The target is a DUF551 domain-containing protein from Phyllobacteriaceae.

Target sequence (residues cited without a prefix): MADRKPIASAPTDGSKVTVLWKDGAGVVSESVGQYRDGAWWVYTDSDTQKKVDPTSWRPVSSDDDDDQ

Starting antibody Fv (heavy chain H: and light chain L:, each numbered sequentially): VH: EVQLVQSGAEVKKPGESLKISCKGSGYTFTNHNIGWVRQMPGKGLEWMGMIYIKESIAYYSEKFKVQVTISADKSISTAYLQWSSLKASDTAMYYCAREAYGFSQPLDYWGQGTLVTVSS VL: DIVMTQTPLSLSVTPGQPASISCRSSQSLRVLPGLDLLHWYLQKPGQSPQLLIYEASKRASGVPDRFSGSGSGTDFTLKISRVEAEDVGVYYCMQDLQTPYTFGQGTKVEIK

Modelled complex:
């Protein structure tokens, strides 16, 4: 996964991307999210969302498609 | 009841300007994006772009980026699609549609469409 | 851009018989387990499009159970278990994974 880009370069038009972010315990996560309402959101499903402060992003990749 | 009501059909000549409207009611207008969809005669649907109403920021499909302007007036719950100089190839039905709020953005409510005819 | 390909482009169905429409995307639309960003619309003759199925398999409000959606990743199917006269029109799939959002070419369903 060498194709990460700085979060400042990420699309802000609601396109879905994979972001890298840390939680309050310092655990680094990679999640699908979008920029919306002035903030970054990651989603666990269509009704569950969490505001995060990501550092980098990459496109949603077919290499991790369907891996559960 | 959510409604999107569009302005009426237009008959124009090449080179003329045009601004068509889409008025939303029955929901909080600033909580939803409004997308614009073109349907050329006998053809399928094309997404042209959308406007994030709350911040008045428009995003365009590259195909339409320099050809139209998308805007809104929050005070009257209305979105607009505008041409500065129409071409005969702009003849089409134009729909506005509301994006659902949430992670995915299905177009959950559609206007009745505005037929634009551009001919000499 | 993500290309959406529908098959067939036209379908003629005897009333009461099933119909099946395929939609394929040029890249995976799966963003989470059980969540694919693929929606189906119906445009009846002379009408605006209406949302039928969202997120591959969820029926929009008021849509009869004879409509069902399935599939994941790049391959999706809309099924009508028993076609009725009111089901005629053009069916479109659409993705909203990334802009520009894109539609399939449409599948015209007619009664024979």

All structures and binding effects described here were computed, not measured.

## Mutant 1

H:Y101N, H:F103L, H:Q105T and L:L37A came together. H:Tyr101 had rested on Arg36 and hydrogen-bonded to Asp37, while H:Phe103 lay against Tyr43 and Ser46. H:Gln105 had hydrogen-bonded to Lys16, which L:Leu37 also touched.

According to the model, the edits decreased binding, so the starting design remained the reference. No reliable pose emerged; shortening so many contacting side chains probably removed too much interface.

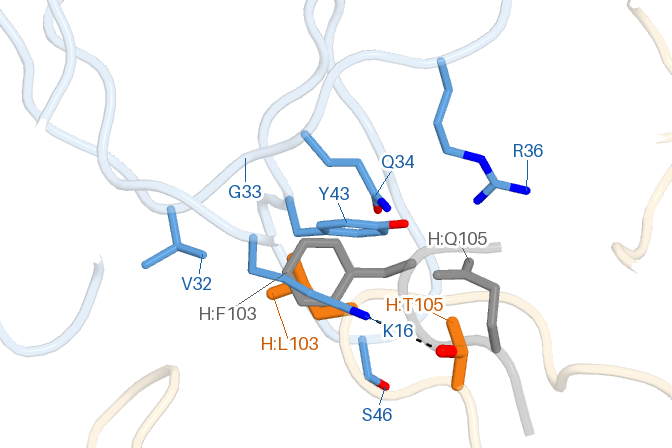
H:F103L and H:Q105T near Lys16, Tyr43 and Ser46, with old side chains gray, new ones orange and target residues blue. These views use one predicted model apiece and draw its polar contacts as dashes; some don't hold up in repeat predictions, and the text doesn't count them.

## Mutant 2

H:G102D and L:L35D introduced two carboxylates. The backbone of H:Gly102 had hydrogen-bonded to Arg36, whereas L:Leu35 had no stable partner.

In predicted binding, this mutant underperformed the reference and could not be placed with confidence. There may be little room for a side chain at H:102, although neither edit was tested alone.

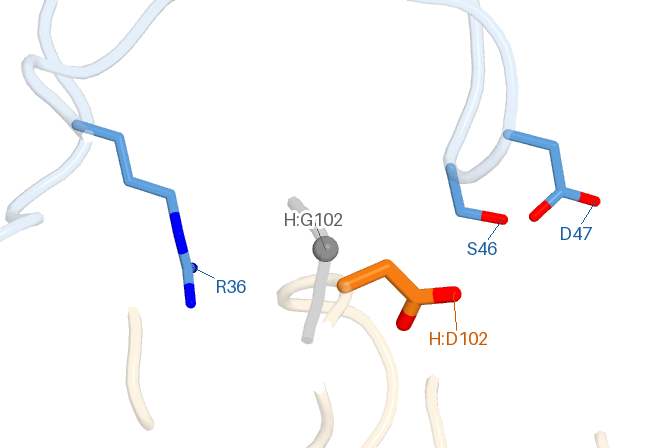
H:G102D laid onto the reference's pose, with Arg36, Ser46 and Asp47.

## Mutant 3

H:K54H was paired with L:L97Y. H:Lys54 had only grazed Asp37, while L:Leu97 sat against Val60 and shared a main-chain hydrogen bond with Lys16.

The expected effect on affinity was detrimental. The binding mode was uncertain, so contacts offered no explanation, though tyrosine may be a poor fit beside Val60.

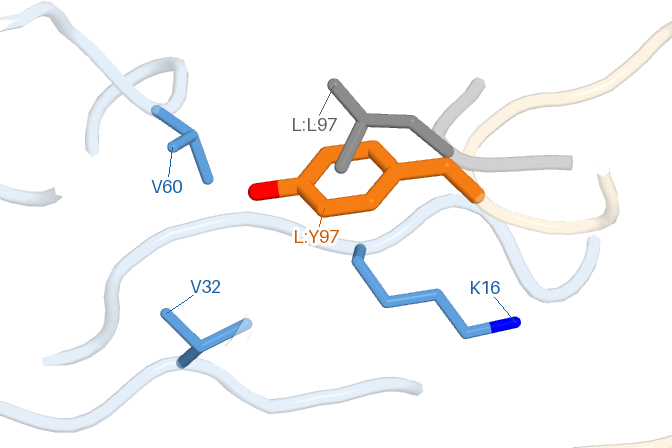
L:L97Y with Lys16, Val32 and Val60.

## Mutant 4

The edits were H:Y52F, H:F103L, H:Q105N and L:L35V. In CDR-H2, H:Tyr52 had brushed Arg36 and Asp37. In CDR-H3, H:Phe103 had contacted Tyr43 and Ser46, and H:Gln105 had bonded to Lys16. L:Leu35 had made no lasting contact.

Together they greatly improved predicted binding, and this became the reference. H:Phe52 settled against Asp13, and H:Leu103 kept Tyr43 and Ser46 while adding a backbone hydrogen bond to Lys16. H:Asn105 preserved its predecessor's bond, and L:Val35 just reached Ser46. Modest trimming that largely conserved the chemistry may have let the loops seat better, but no single edit can take the credit.

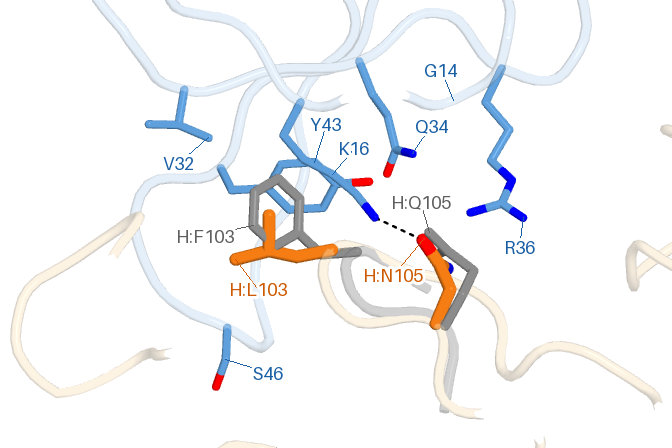
H:F103L and H:Q105N with Lys16, Val32, Tyr43 and Ser46.

## Mutant 5

L:L97I shifted the branch point of the CDR-L3 leucine that touched Val60 and bonded to the Lys16 backbone.

The model left binding essentially unaffected, and the edit was not kept. Isoleucine made the same contacts, suggesting that either aliphatic shape suits Val60.

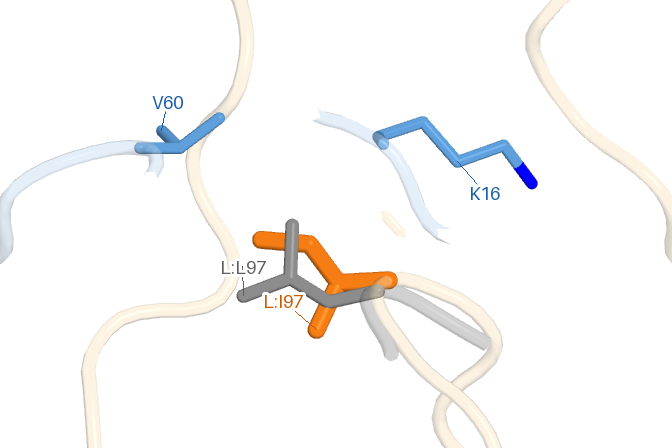
L:L97I beside Lys16 and Val60.

## Mutant 6

H:N31D in CDR-H1 and H:E99P in CDR-H3 replaced residues with no persistent target contact.

This mutant's computed binding outperformed the reference, and both edits were carried forward. Neither new residue engaged the target, but H:Glu55 gained a hydrogen bond to the Gly38 backbone, H:Tyr101 gained one to Arg36, and H:Leu103 reached Val32. The effect therefore looked indirect. Proline may have steadied CDR-H3, though its contribution cannot be separated from the aspartate's.

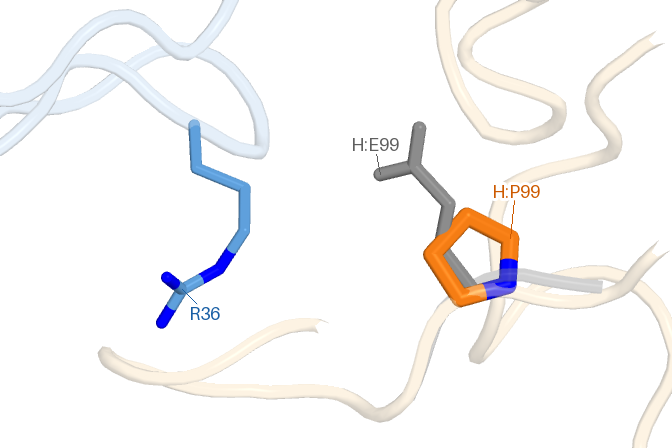
H:E99P with Arg36.

## Mutant 7

L:D36N neutralized a CDR-L1 aspartate that had no regular partner on the target.

No appreciable effect on affinity was expected, and the reference stood. The asparagine also stayed unengaged, although L:Leu32 picked up Tyr43. The charge at L:36 apparently mattered little.

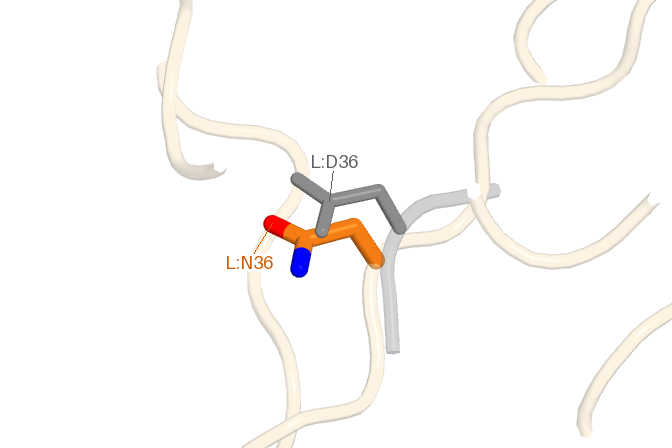
L:D36N, with no target residue near enough to draw.

## Mutant 8

H:Y101N was combined with the reversion H:L103F. H:Tyr101 had lain against Arg36 and hydrogen-bonded to it and Asp37. H:Leu103 had touched Val32, Tyr43 and Ser46, with its backbone bonded to Lys16.

In this binder, the pair severely impaired modelled binding. H:Asn101 only skimmed its partners, and H:Phe103 kept the backbone bond but traded Ser46 for packing against Lys16, Gly33 and Gln34. H:Asn105 gained a bond to Gln34, H:Lys54 lost its packing with Asp37, and L:Leu32 moved from Val32 to Tyr43. Either losing the ring along Arg36 or rearranging around phenylalanine could have been costly.

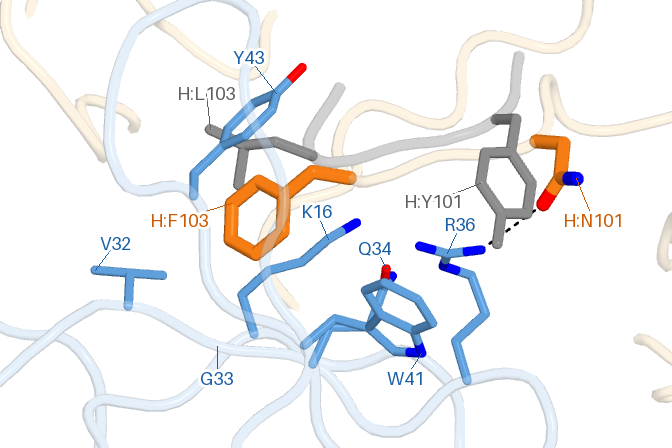
H:L103F and H:Y101N with Lys16, Val32, Gln34, Arg36 and Tyr43.

## Mutant 9

H:F52V shrank the residue lying on Asp13, and L:V31L lengthened the one against Val32.

The model indicated a large decrease in binding and gave no dependable pose. Valine may have fallen short of Asp13, or leucine may have crowded Val32.

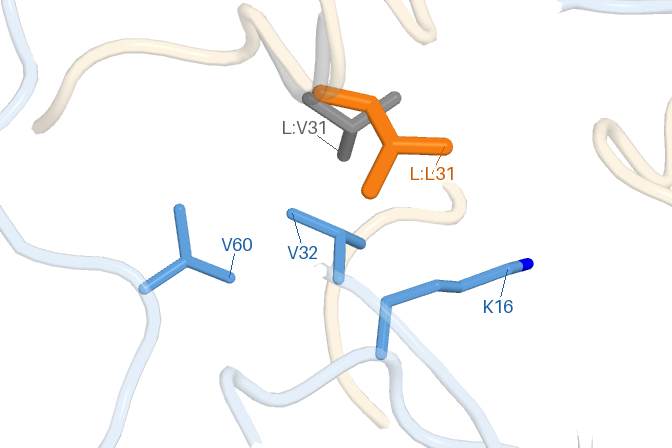
L:V31L with Lys16, Val32 and Val60.

## Mutant 10

L:L97Y, now alone, replaced the leucine that met Val60 and the Lys16 backbone.

Its predicted binding fell far below the reference's. Tyrosine kept both local contacts, but packing was lost between H:Tyr59 and Thr12 and between H:Leu103 and Val32. The larger ring probably disturbed the fit elsewhere, which would agree with mutant 3 and with the tolerance for isoleucine.

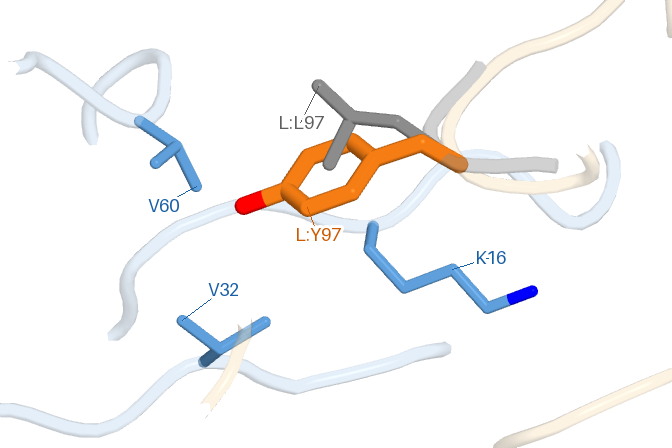
L:L97Y among Lys16, Val32 and Val60.

## Mutant 11

H:L103F came with L:Q98Y. H:Leu103 had spanned Val32, Tyr43 and Ser46 and bonded to Lys16, while L:Gln98 had scarcely reached Ser15.

The computed effect on affinity was strongly detrimental. L:Tyr98 gained a hydrogen bond to the Val60 backbone, but H:Phe103 again left Ser46 for Lys16, Gly33 and Gln34, and L:Leu32 again exchanged Val32 for Tyr43. This repeat of mutant 8's pattern casts suspicion on phenylalanine without isolating it.

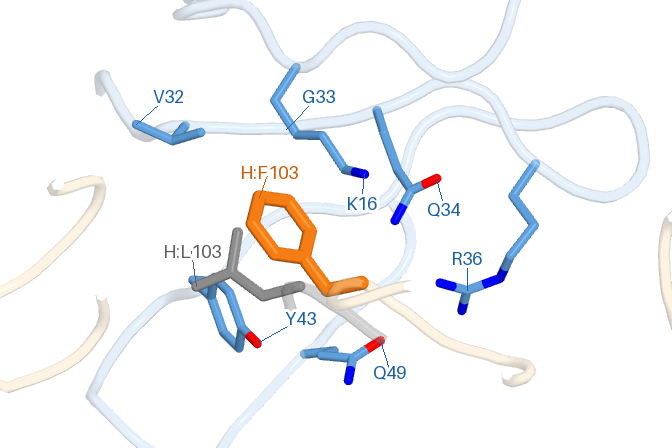
H:L103F with Lys16, Val32, Gly33, Gln34 and Tyr43.

## Mutant 12

H:P106E put glutamate in place of a CDR-H3 proline that made no sustained contact.

The edit had little effect on predicted binding and was not retained. L:Leu32 gained Tyr43, while the glutamate found no partner, probably explaining why its charge was tolerated.

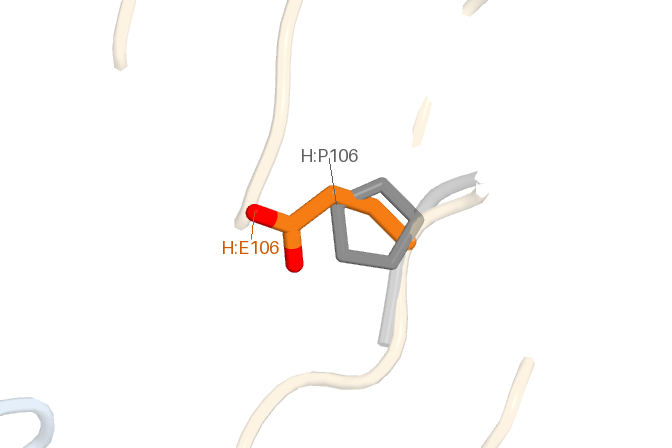
H:P106E, with no target residue within drawing range.

## Mutant 13

This mutant combined H:K54R, H:E55Y, H:G102T and H:L103Y. H:Lys54 had formed a salt bridge with Asp37, and H:Glu55 had bonded to the backbones of Asp37 and Gly38 despite the nearby like charge. H:Gly102 had lightly touched Gln34, Arg36 and Tyr43, and H:Leu103 had engaged Lys16, Val32, Tyr43 and Ser46.

According to the model, binding decreased sharply, with no trustworthy pose. Added bulk in CDR-H3 and disruption around Asp37 are both plausible causes.

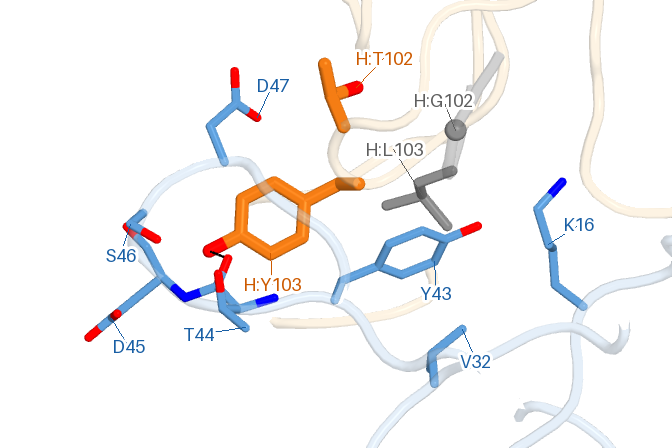
H:L103Y and H:G102T with Lys16, Val32, Tyr43 and Ser46.

## Mutant 14

H:F52M exchanged the ring against Asp13 for a flexible thioether.

Modelled binding underperformed the reference. Methionine made only glancing contact with Thr12 and Tyr35, and H:Glu55 lost its packing against Asp37, although L:Leu32 gained Tyr43. Hydrophobicity alone seemed insufficient here; the flat phenyl ring probably fitted better.

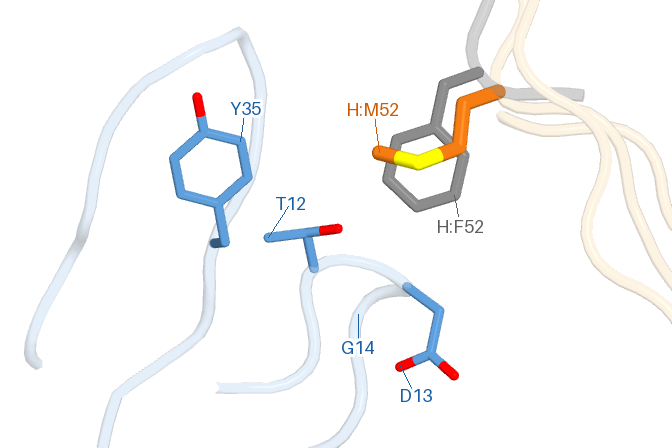
H:F52M with Thr12, Asp13, Gly14 and Tyr35.

## Mutant 15

H:I57K placed a positive charge in CDR-H2, where isoleucine had no consistent target contact.

The expected effect on affinity was beneficial, and this became the reference. Lysine had no stable partner either. H:Tyr101 lost its hydrogen bond to Arg36, and L:Leu32 gained Tyr43, as it had in neutral and poorer mutants, so contacts did not explain the gain. Longer-range attraction to this acidic target is one possibility.

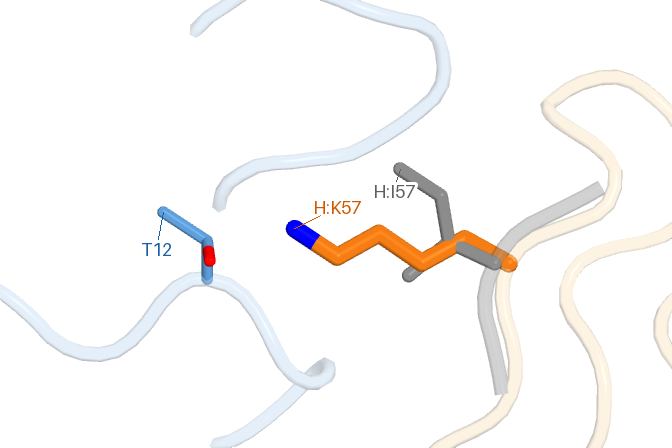
H:I57K with Thr12.

## The resulting design

Mutant 15 was the best overall, carrying H:N31D, H:Y52F, H:I57K, H:E99P, H:F103L, H:Q105N and L:L35V. Its predicted binding was far better than the starting design's, with moderate confidence in the modelled interface.

Final sequence: VH: EVQLVQSGAEVKKPGESLKISCKGSGYTFTDHNIGWVRQMPGKGLEWMGMIFIKESKAYYSEKFKVQVTISADKSISTAYLQWSSLKASDTAMYYCARPAYGLSNPLDYWGQGTLVTVSS VL: DIVMTQTPLSLSVTPGQPASISCRSSQSLRVLPGVDLLHWYLQKPGQSPQLLIYEASKRASGVPDRFSGSGSGTDFTLKISRVEAEDVGVYYCMQDLQTPYTFGQGTKVEIK

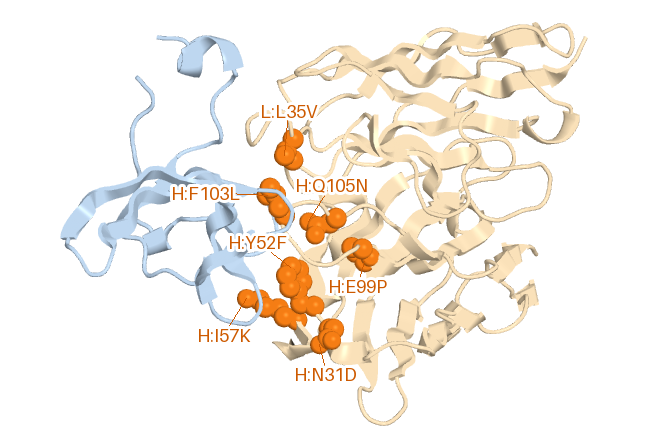
The final complex, with the target pale blue, the binder pale orange and side chains that differ from the start as orange spheres.

The predictions favored a polar network around Lys16, with a salt bridge from L:Asp96, a hydrogen bond from the short amide of H:Asn105, and backbone bonds from H:Leu103 and L:Leu97. L:Thr99 and H:Tyr59, neither of them varied, held the neighboring Thr12, Asp13 and Ser15.

For the hydrophobic contacts, they favored medium aliphatic side chains: leucine at H:103 against Val32 and Tyr43, supported by L:Val31 and L:Leu32, and leucine or isoleucine at L:97 against Val60. Rings were preferred at H:Phe52 on Asp13 and, less certainly, H:Tyr101 on Arg36, while H:Lys54 and H:Glu55 held the Asp37–Gly38 loop. Outside direct contact, H:Lys57 and the pairing of H:Asp31 with H:Pro99 helped predicted binding.

The clearest things to avoid, by these predictions, were tyrosine at L:97 and methionine at H:52. Aromatics at H:103, asparagine at H:101 and replacements for H:Gly102 were also disfavored, though that evidence came only from combined edits.